User: A leucine on a target loop meets both CDR1 and the framework of this nanobody. The target is a SpaA isopeptide-forming pilin-related protein from Prolixibacteraceae, possibly one domain of it.

Target: MKRFNLIAVLTLVLSIWSCTDEEYVKPAPQLQIAVISKYLTPIDGANVTLYNTENDLLMKTDPISTLQTDQAGQALFENLEEQRYFFYVEKDGLDNTSDVAATKNAIETGQRFEVVVKIATPIEY

Starting nanobody: QVQLVESGGGLVQAGGSLRLSCAASGSRSFIIFMGWYRQAPGKQRELVAAILSNDDIQYADSVKGRFTLSRDNAKNTVYLQMNSLKPEDTAVYYCNVLSGTQYWGQGTQVTVSS

Structure prediction before any mutation:
């Protein structure tokens, strides 16, 4: 008397590969700030603080974020909006009050905007 | 990686002129500045002239009015026009590029005879 074993029904769960064409999504705007001395040497460990508006920069209100520059004197801000940014850079009593403190234009999606900033003895308002 | 090609040095009489050239190739990084330093025997290396990414140009006081730095953006090349040369300008001139890190040329000798 032979018993037939039930054939194991291989339930192939079709993994529906969602082969969506990978939508090419441009990264959010990025801002790279290079900080140098008046002798054109990169400055490690400078504090770079971003602001949304010139008034917020002047008043030091509602900062977006602060990063420190690396050994190459650079800080990279990611996941930004398409707008102008304003920034305060300082280290050891030096700052950017005598130099550039804003992007020239609104920064754009899919691009890394790069700005060089020199720090020196602060100027008074 | 950045490669620097320097040219234009040599021997010249006082009051003469030379034009130095430095081409940067292989750079895909942000170039923060390009310029020239010099080092005379027994002295520390000093800045001569540099052009920053914002187009500002910085000169050493000792060369202002005599030296002119210019840039060809299409070639990533800087030129140093050196006029009214003096024996004090005798040095090895080094191209310098800051792009992620500092890059230095091998140097070109400038000799100004009196």
């Amino acid at each position: 008397m032979k018993r037939f074993n039930l054939i194991a029904v291989l339930t192939l769960v079709l993994s529906i590969w969602s082969c969506t064409d990978e939508e090419y999504v441009k990264p959010a705007p990025q801002l790279q700030i290079a900080v140098i001395s008046k002798y054109l040497t990169p400055i490690d460990g400078a504090n770079v603080t971003l602001y949304n508006t010139e008034n917020d920069l002047l008043m030091k209100t509602d900062p977006i974020s602060t990063l420190q520059t690396d050994q190459a004197g650079q800080a990279l801000f990611e996941n930004l909006e398409e707008q102008r940014y304003f920034f305060y850079v300082e280290k050891d009593g030096l700052d950017n009050t005598s130099d550039v403190a804003a992007t020239k234009n609104a920064i754009e999606t899919g691009q890394r905007f790069e700005v060089v900033v020199k720090i020196a003895t602060p100027i008074e308002y | 990686q950045v490669q620097l090609v320097e040219s234009g040095g040599g021997l010249v009489q006082a009051g003469g002129s030379l034009r130095l050239s430095c081409a940067a190739s292989g750079s895909r990084s942000f170039i923060i500045f390009m310029g020239w330093y010099r080092q005379a025997p027994g002295k520390q290396r000093e800045l001569v002239a540099a052009i920053l990414s914002n187009d500002d140009i910085q000169y050493a006081d000792s060369v202002k009015g005599r030296f002119t730095l210019s840039r060809d953006n299409a070639k990533n090349t800087v030129y140093l026009q050196m006029n009214s040369l003096k024996p004090e300008d005798t040095a090895v001139y080094y191209c310098n590029v800051l792009s992620g890190t500092q890059y230095w040329g091998q140097g070109t000798q400038v000799t100004v005879s009196s």

How do they fit together?

Expert: The structures are computed rather than measured, so every effect on binding is a prediction too. That leucine, target L40, lies against binder F33 in CDR1 and L47 in the framework. On the target's strands, CDR1 residues F30 and I32 cover A34 and the stretch from E114 to V116, while CDR2 residues L52 and N54 meet target I36 and V116. Also in CDR2, Q58 hydrogen-bonds to target K118, and D56 sits near the similarly charged target D99. In CDR3, L98 rests on target P42.

User: What does F33W+A50V+G100F do?

Expert: It is expected to reduce affinity. Originally, F33 contacts target L40, A50 in CDR2 grazes it, and G100 in CDR3 grazes target A72 and Q74. Each replacement adds bulk, so crowding is plausible, but the variant cannot be placed reliably enough to tell.

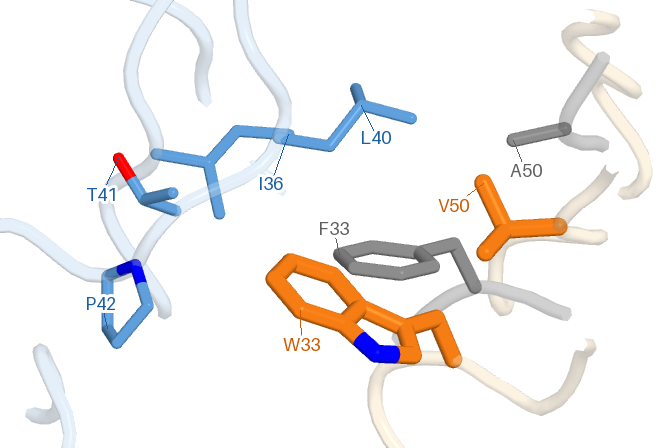
F33W+A50V near target I36, L40 and P42, with old side chains gray, new ones orange and target residues blue. Here and below, any dashes link polar atoms that lie close in one sampled model; the text follows the consensus of the predictions, so the two can differ.

User: And F30H+L52I+S53Q?

Expert: This variant is predicted to bind more weakly than the start. F30 and L52 cover largely nonpolar strand surface, and S53 in CDR2 skims target V116. A more polar histidine may suit that surface less, though the new contacts are uncertain.

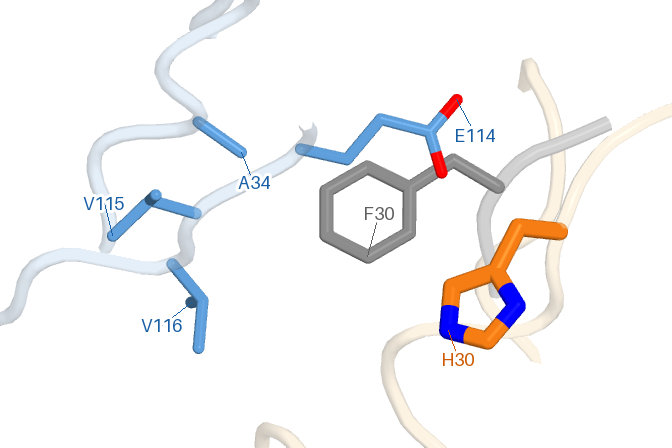
F30H laid onto the earlier pose, beside target A34, E114, V115 and V116.

User: What about L98I alone?

Expert: It is predicted to impair binding. Isoleucine is as hydrophobic as leucine but branches closer to the backbone, so shape may matter where this residue meets target P42. No dependable pose shows how.

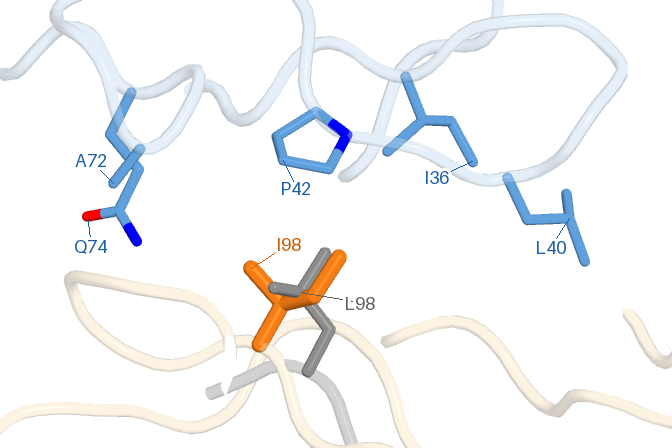
L98I with target L40, P42 and A72.

User: What happens with G100R?

Expert: It is expected to enhance affinity greatly, and becomes the current lead. Where glycine hardly reached the target, arginine forms a salt bridge with target D70, lies against A72 and hydrogen-bonds to Q74. Its long chain and positive tip probably suit this acidic, polar patch. Elsewhere, binder F30 gains contact with target V116 as binder N54 loses it.

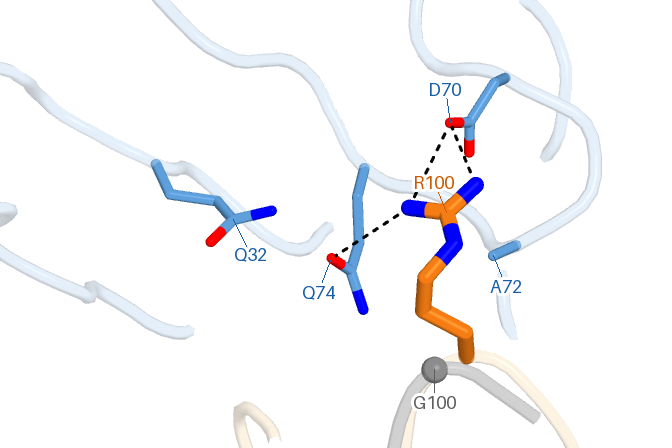
G100R with target D70, A72 and Q74.

User: How does F30W+Q58V compare with that lead?

Expert: It is expected to be a much weaker binder. Tryptophan covers the same target residues as F30. Glutamine, however, hydrogen-bonds to target K118 and the K38 backbone and leans on L40, whereas valine only brushes L40 and K118. Binder S99 gains a backbone hydrogen bond to target Q74, apparently too little to compensate. Either replacement could contribute to the loss.

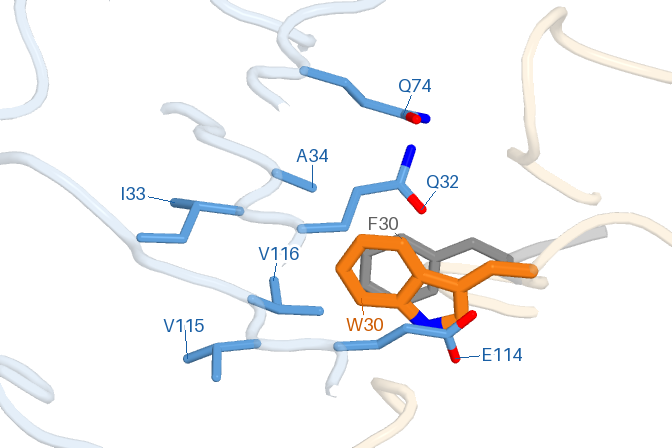
F30W among target Q32, A34, E114, V115 and V116.

User: And I32V+D56E?

Expert: This pair is predicted to improve binding, and joins G100R in the current lead. Valine keeps target A34 and V116 but gives up I36. The longer glutamate reaches target K118 for a salt bridge while remaining near D99. Binder L52 and N54 also gain contact with target V116, and the binder's S99 backbone bonds to target Q74. The salt bridge is a plausible explanation, but neither replacement is isolated.

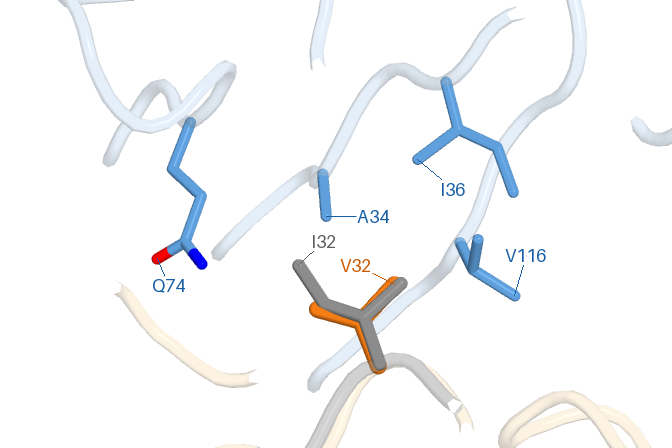
I32V beside target A34, I36 and V116.

User: What does T101R do?

Expert: It is predicted to be harmless, with binding about unchanged, and is not carried forward. Neither threonine nor arginine at this CDR3 position holds a steady target contact, so the added charge seems to have no partner.

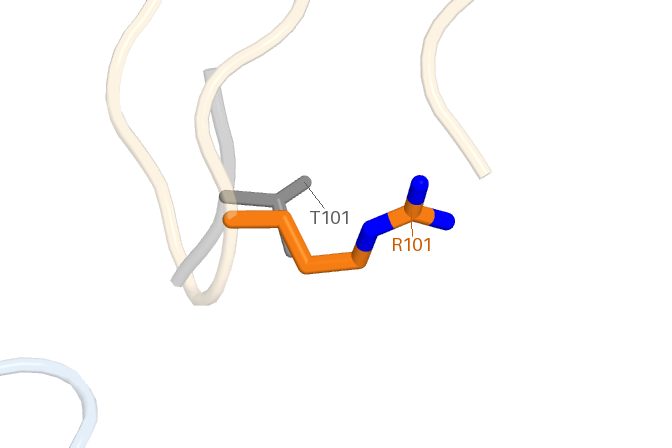
T101R, with no target residue close enough to draw.

User: What about Q58V by itself?

Expert: Weaker binding is predicted. Valine makes no lasting contact, giving up the hydrogen bonds to target K38 and K118 and the packing against L40. It probably lacks both the reach and the polar tip this position uses.

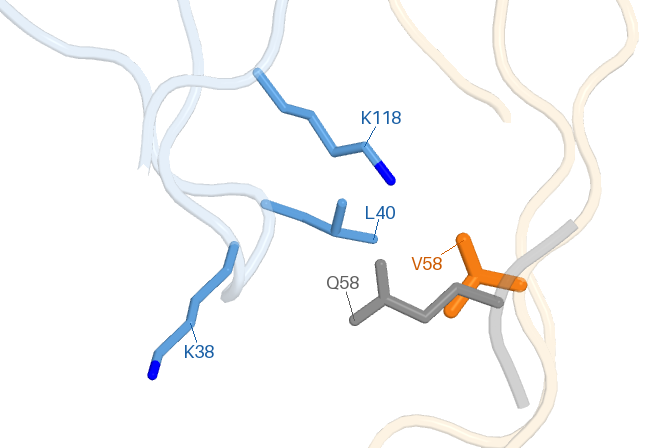
Q58V with target K38, L40 and K118.

User: How does F30V+L52F+R100H fare?

Expert: It is expected to reduce affinity sharply. Valine shrinks the side chain over target A34 and V115, phenylalanine enlarges the one at I36 and V116, and a short, mostly neutral histidine is unlikely to preserve the bridge to target D70. With no trustworthy pose, these remain possible causes only.

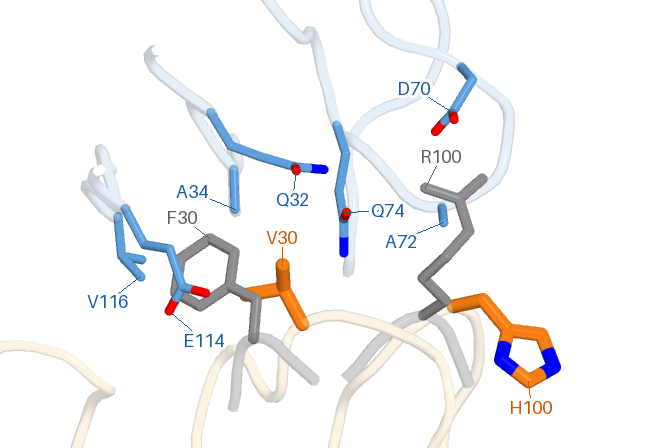
F30V+R100H with target A34, D70, A72 and E114.

User: And L52I+N54L?

Expert: The variant is predicted to bind more weakly. Isoleucine keeps target V116 but trades I36 for L40, while leucine loses the asparagine's contact with V116. Binder S53 picks up target V116, and binder Q58 stops packing against target L40. Extra hydrophobicity seems of little use when the side chain misses the target.

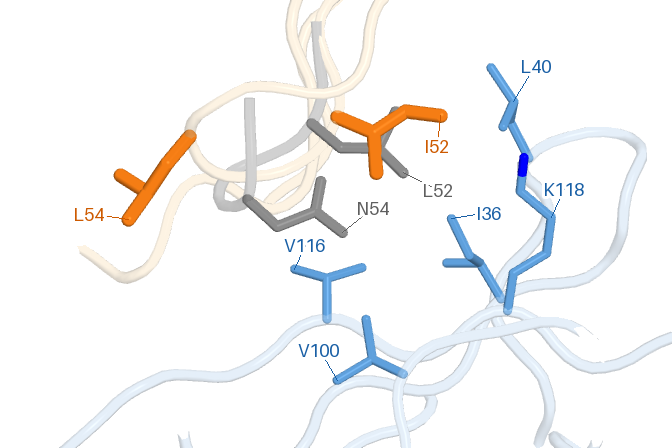
L52I+N54L near target I36, L40 and V116.

User: What about F30W+N54Y?

Expert: This is predicted to be very harmful. Both larger rings keep the old contacts, and tryptophan adds target V116. Binder Y37 gains a hydrogen bond to the target's Y39 backbone, and binder L98 meets target P42. However, binder L52 leaves target I36, R100 leaves target A72, and E56 moves away from target D99. The added bulk may shift the whole interface into a poorer fit.

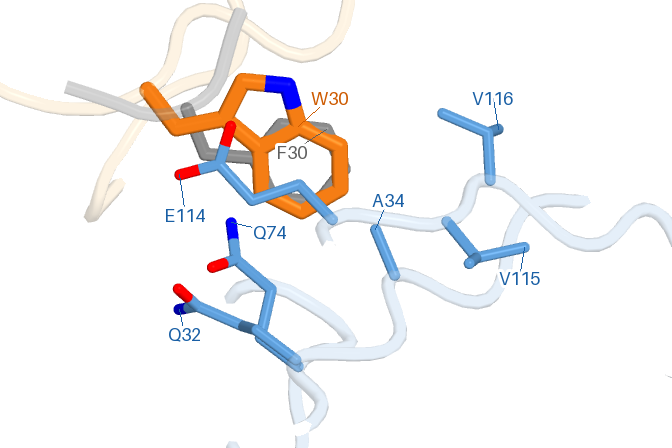
F30W beside target Q32, A34, E114 and V116.

User: What does F33S do?

Expert: It is predicted to impair binding severely. Phenylalanine lies against target L40, and a small, polar serine probably leaves that leucine poorly covered. The variant's placement is uncertain, but here the loss traces to a single replacement.

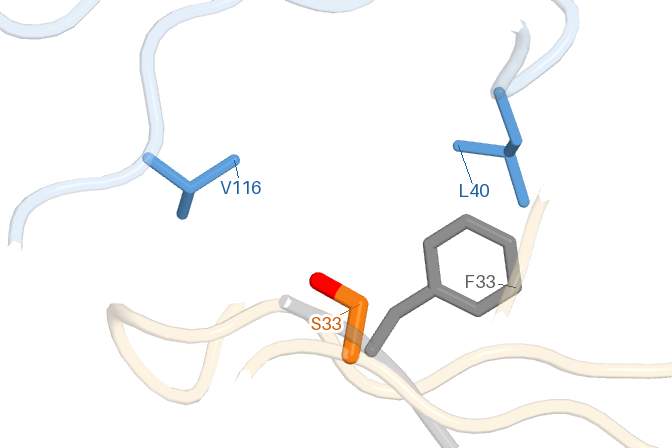
F33S laid onto the earlier pose, with target L40 and V116.

User: And F30Y+F33M+L52P?

Expert: A far weaker binder is expected. Tyrosine adds a hydroxyl to the ring over target A34, methionine removes the ring at target L40, and proline constrains the backbone near target I36 and V116. Any of these could hurt, and the new contacts are unresolved.

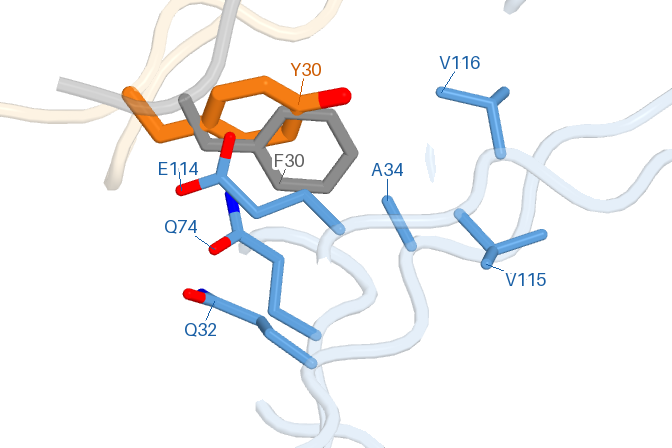
F30Y with target Q32, A34, E114 and V115.

User: How about S29G+S53A+S99M?

Expert: It is predicted to bind more tightly, and all three replacements enter the current lead. G29 in CDR1 brushes target E114, where serine had no steady contact. A53 still skims target V116, and M99 keeps the backbone hydrogen bond to target Q74, while binder R100 loses its own bond to that residue. These contacts do not explain the gain.

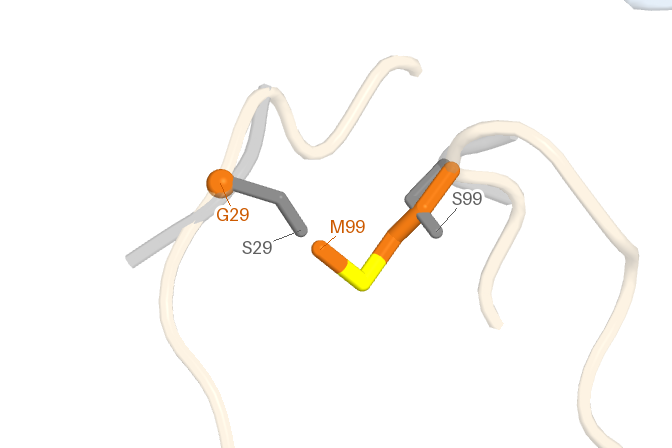
S99M+S29G, with no target residue close enough to draw.

User: What happens with F30N+L52K?

Expert: Affinity is expected to fall steeply. In the lead, F30 spans target Q32, A34, E114 and V115, and L52 covers target I36 and V116. Burying an amide and a charge there is probably costly, although no reliable pose emerges.

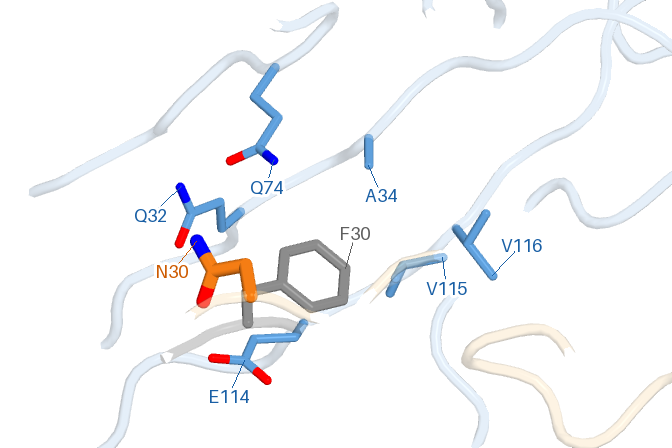
F30N laid onto the earlier pose, near target Q32, A34, E114 and V115.

User: And L52Y+A53Y?

Expert: This pair is predicted to be strongly harmful. Leucine already reaches target I36 and V116, and alanine just grazes V116. Adjacent tyrosines may be too large for that space, but where they would sit is unclear.

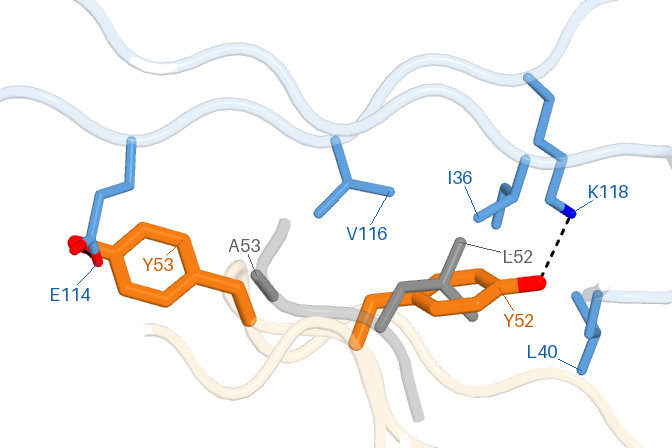
L52Y+A53Y with target I36, L40 and V116.

User: What about G29A+L52I+E56Q?

Expert: It is expected to be a weaker binder. Alanine loses the light contact with target E114, isoleucine adds target L40 to I36 and V116, and binder F30 gains target V116. Neutral glutamine removes the like-charge pairing with target D99, but also the salt bridge to K118. That bridge may be worth more than the repulsion costs, though the other replacements could share the blame.

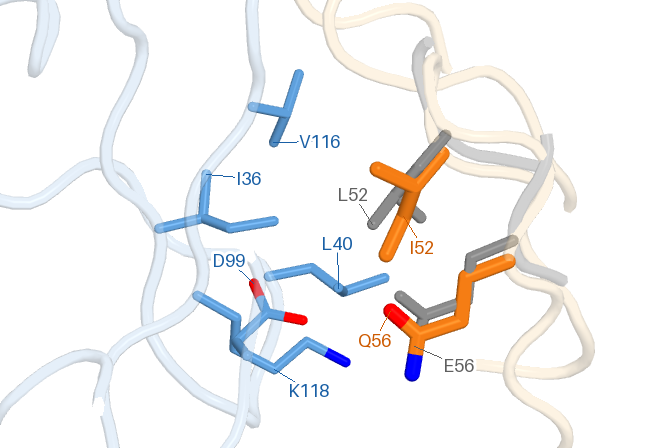
L52I+E56Q among target I36, L40, D99 and K118.

User: How does F33L+R100V fare?

Expert: It is predicted to bind much more weakly. Leucine still contacts target L40, but valine loses the salt bridge to target D70 and only grazes A72 and Q74. Given the result for G100R alone, losing arginine is a likely cause, and the smaller side chain at binder position 33 may contribute.

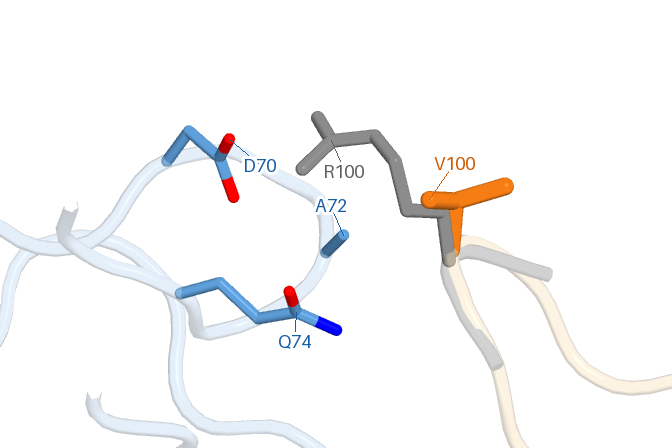
R100V with target D70, A72 and Q74.

User: Which design comes out best, and what does this target want?

Expert: The best carries S29G+I32V+S53A+D56E+S99M+G100R. It is predicted to bind far more tightly than the start, with a confidently modeled interface.

Final nanobody: QVQLVESGGGLVQAGGSLRLSCAASGSRGFIVFMGWYRQAPGKQRELVAAILANDEIQYADSVKGRFTLSRDNAKNTVYLQMNSLKPEDTAVYYCNVLMRTQYWGQGTQVTVSS

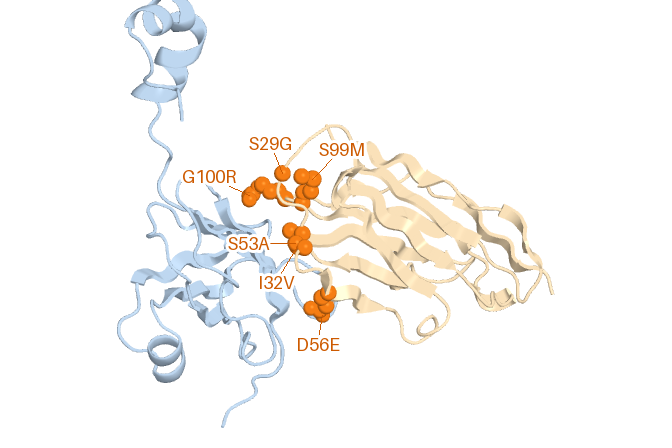
The final complex, with the target pale blue, the binder pale orange and side chains that differ from the start as orange spheres.

The predictions favor a hydrophobic center flanked by long polar side chains. At the center, they favor binder F33 against target L40, F30 over target A34 and V115, and L52 on target I36 and V116. F33 has support from a single replacement. Every variant altering F30 or L52 is predicted to be weaker, but each carries other changes too. At binder position 98, leucine is preferred to isoleucine.

Around that center, the clearest preference is for binder R100, which reaches target D70, with Q58 also favored for hydrogen bonds to target K118 and the K38 backbone. Binder E56 adds a salt bridge to target K118, although its predicted benefit comes together with V32. Likewise, binder G29, A53 and M99 are supported only as a group.

The predictions argue against small polar or charged residues in the center, larger rings at binder positions 30, 33 and 52 to 54, and short side chains in place of Q58 or R100.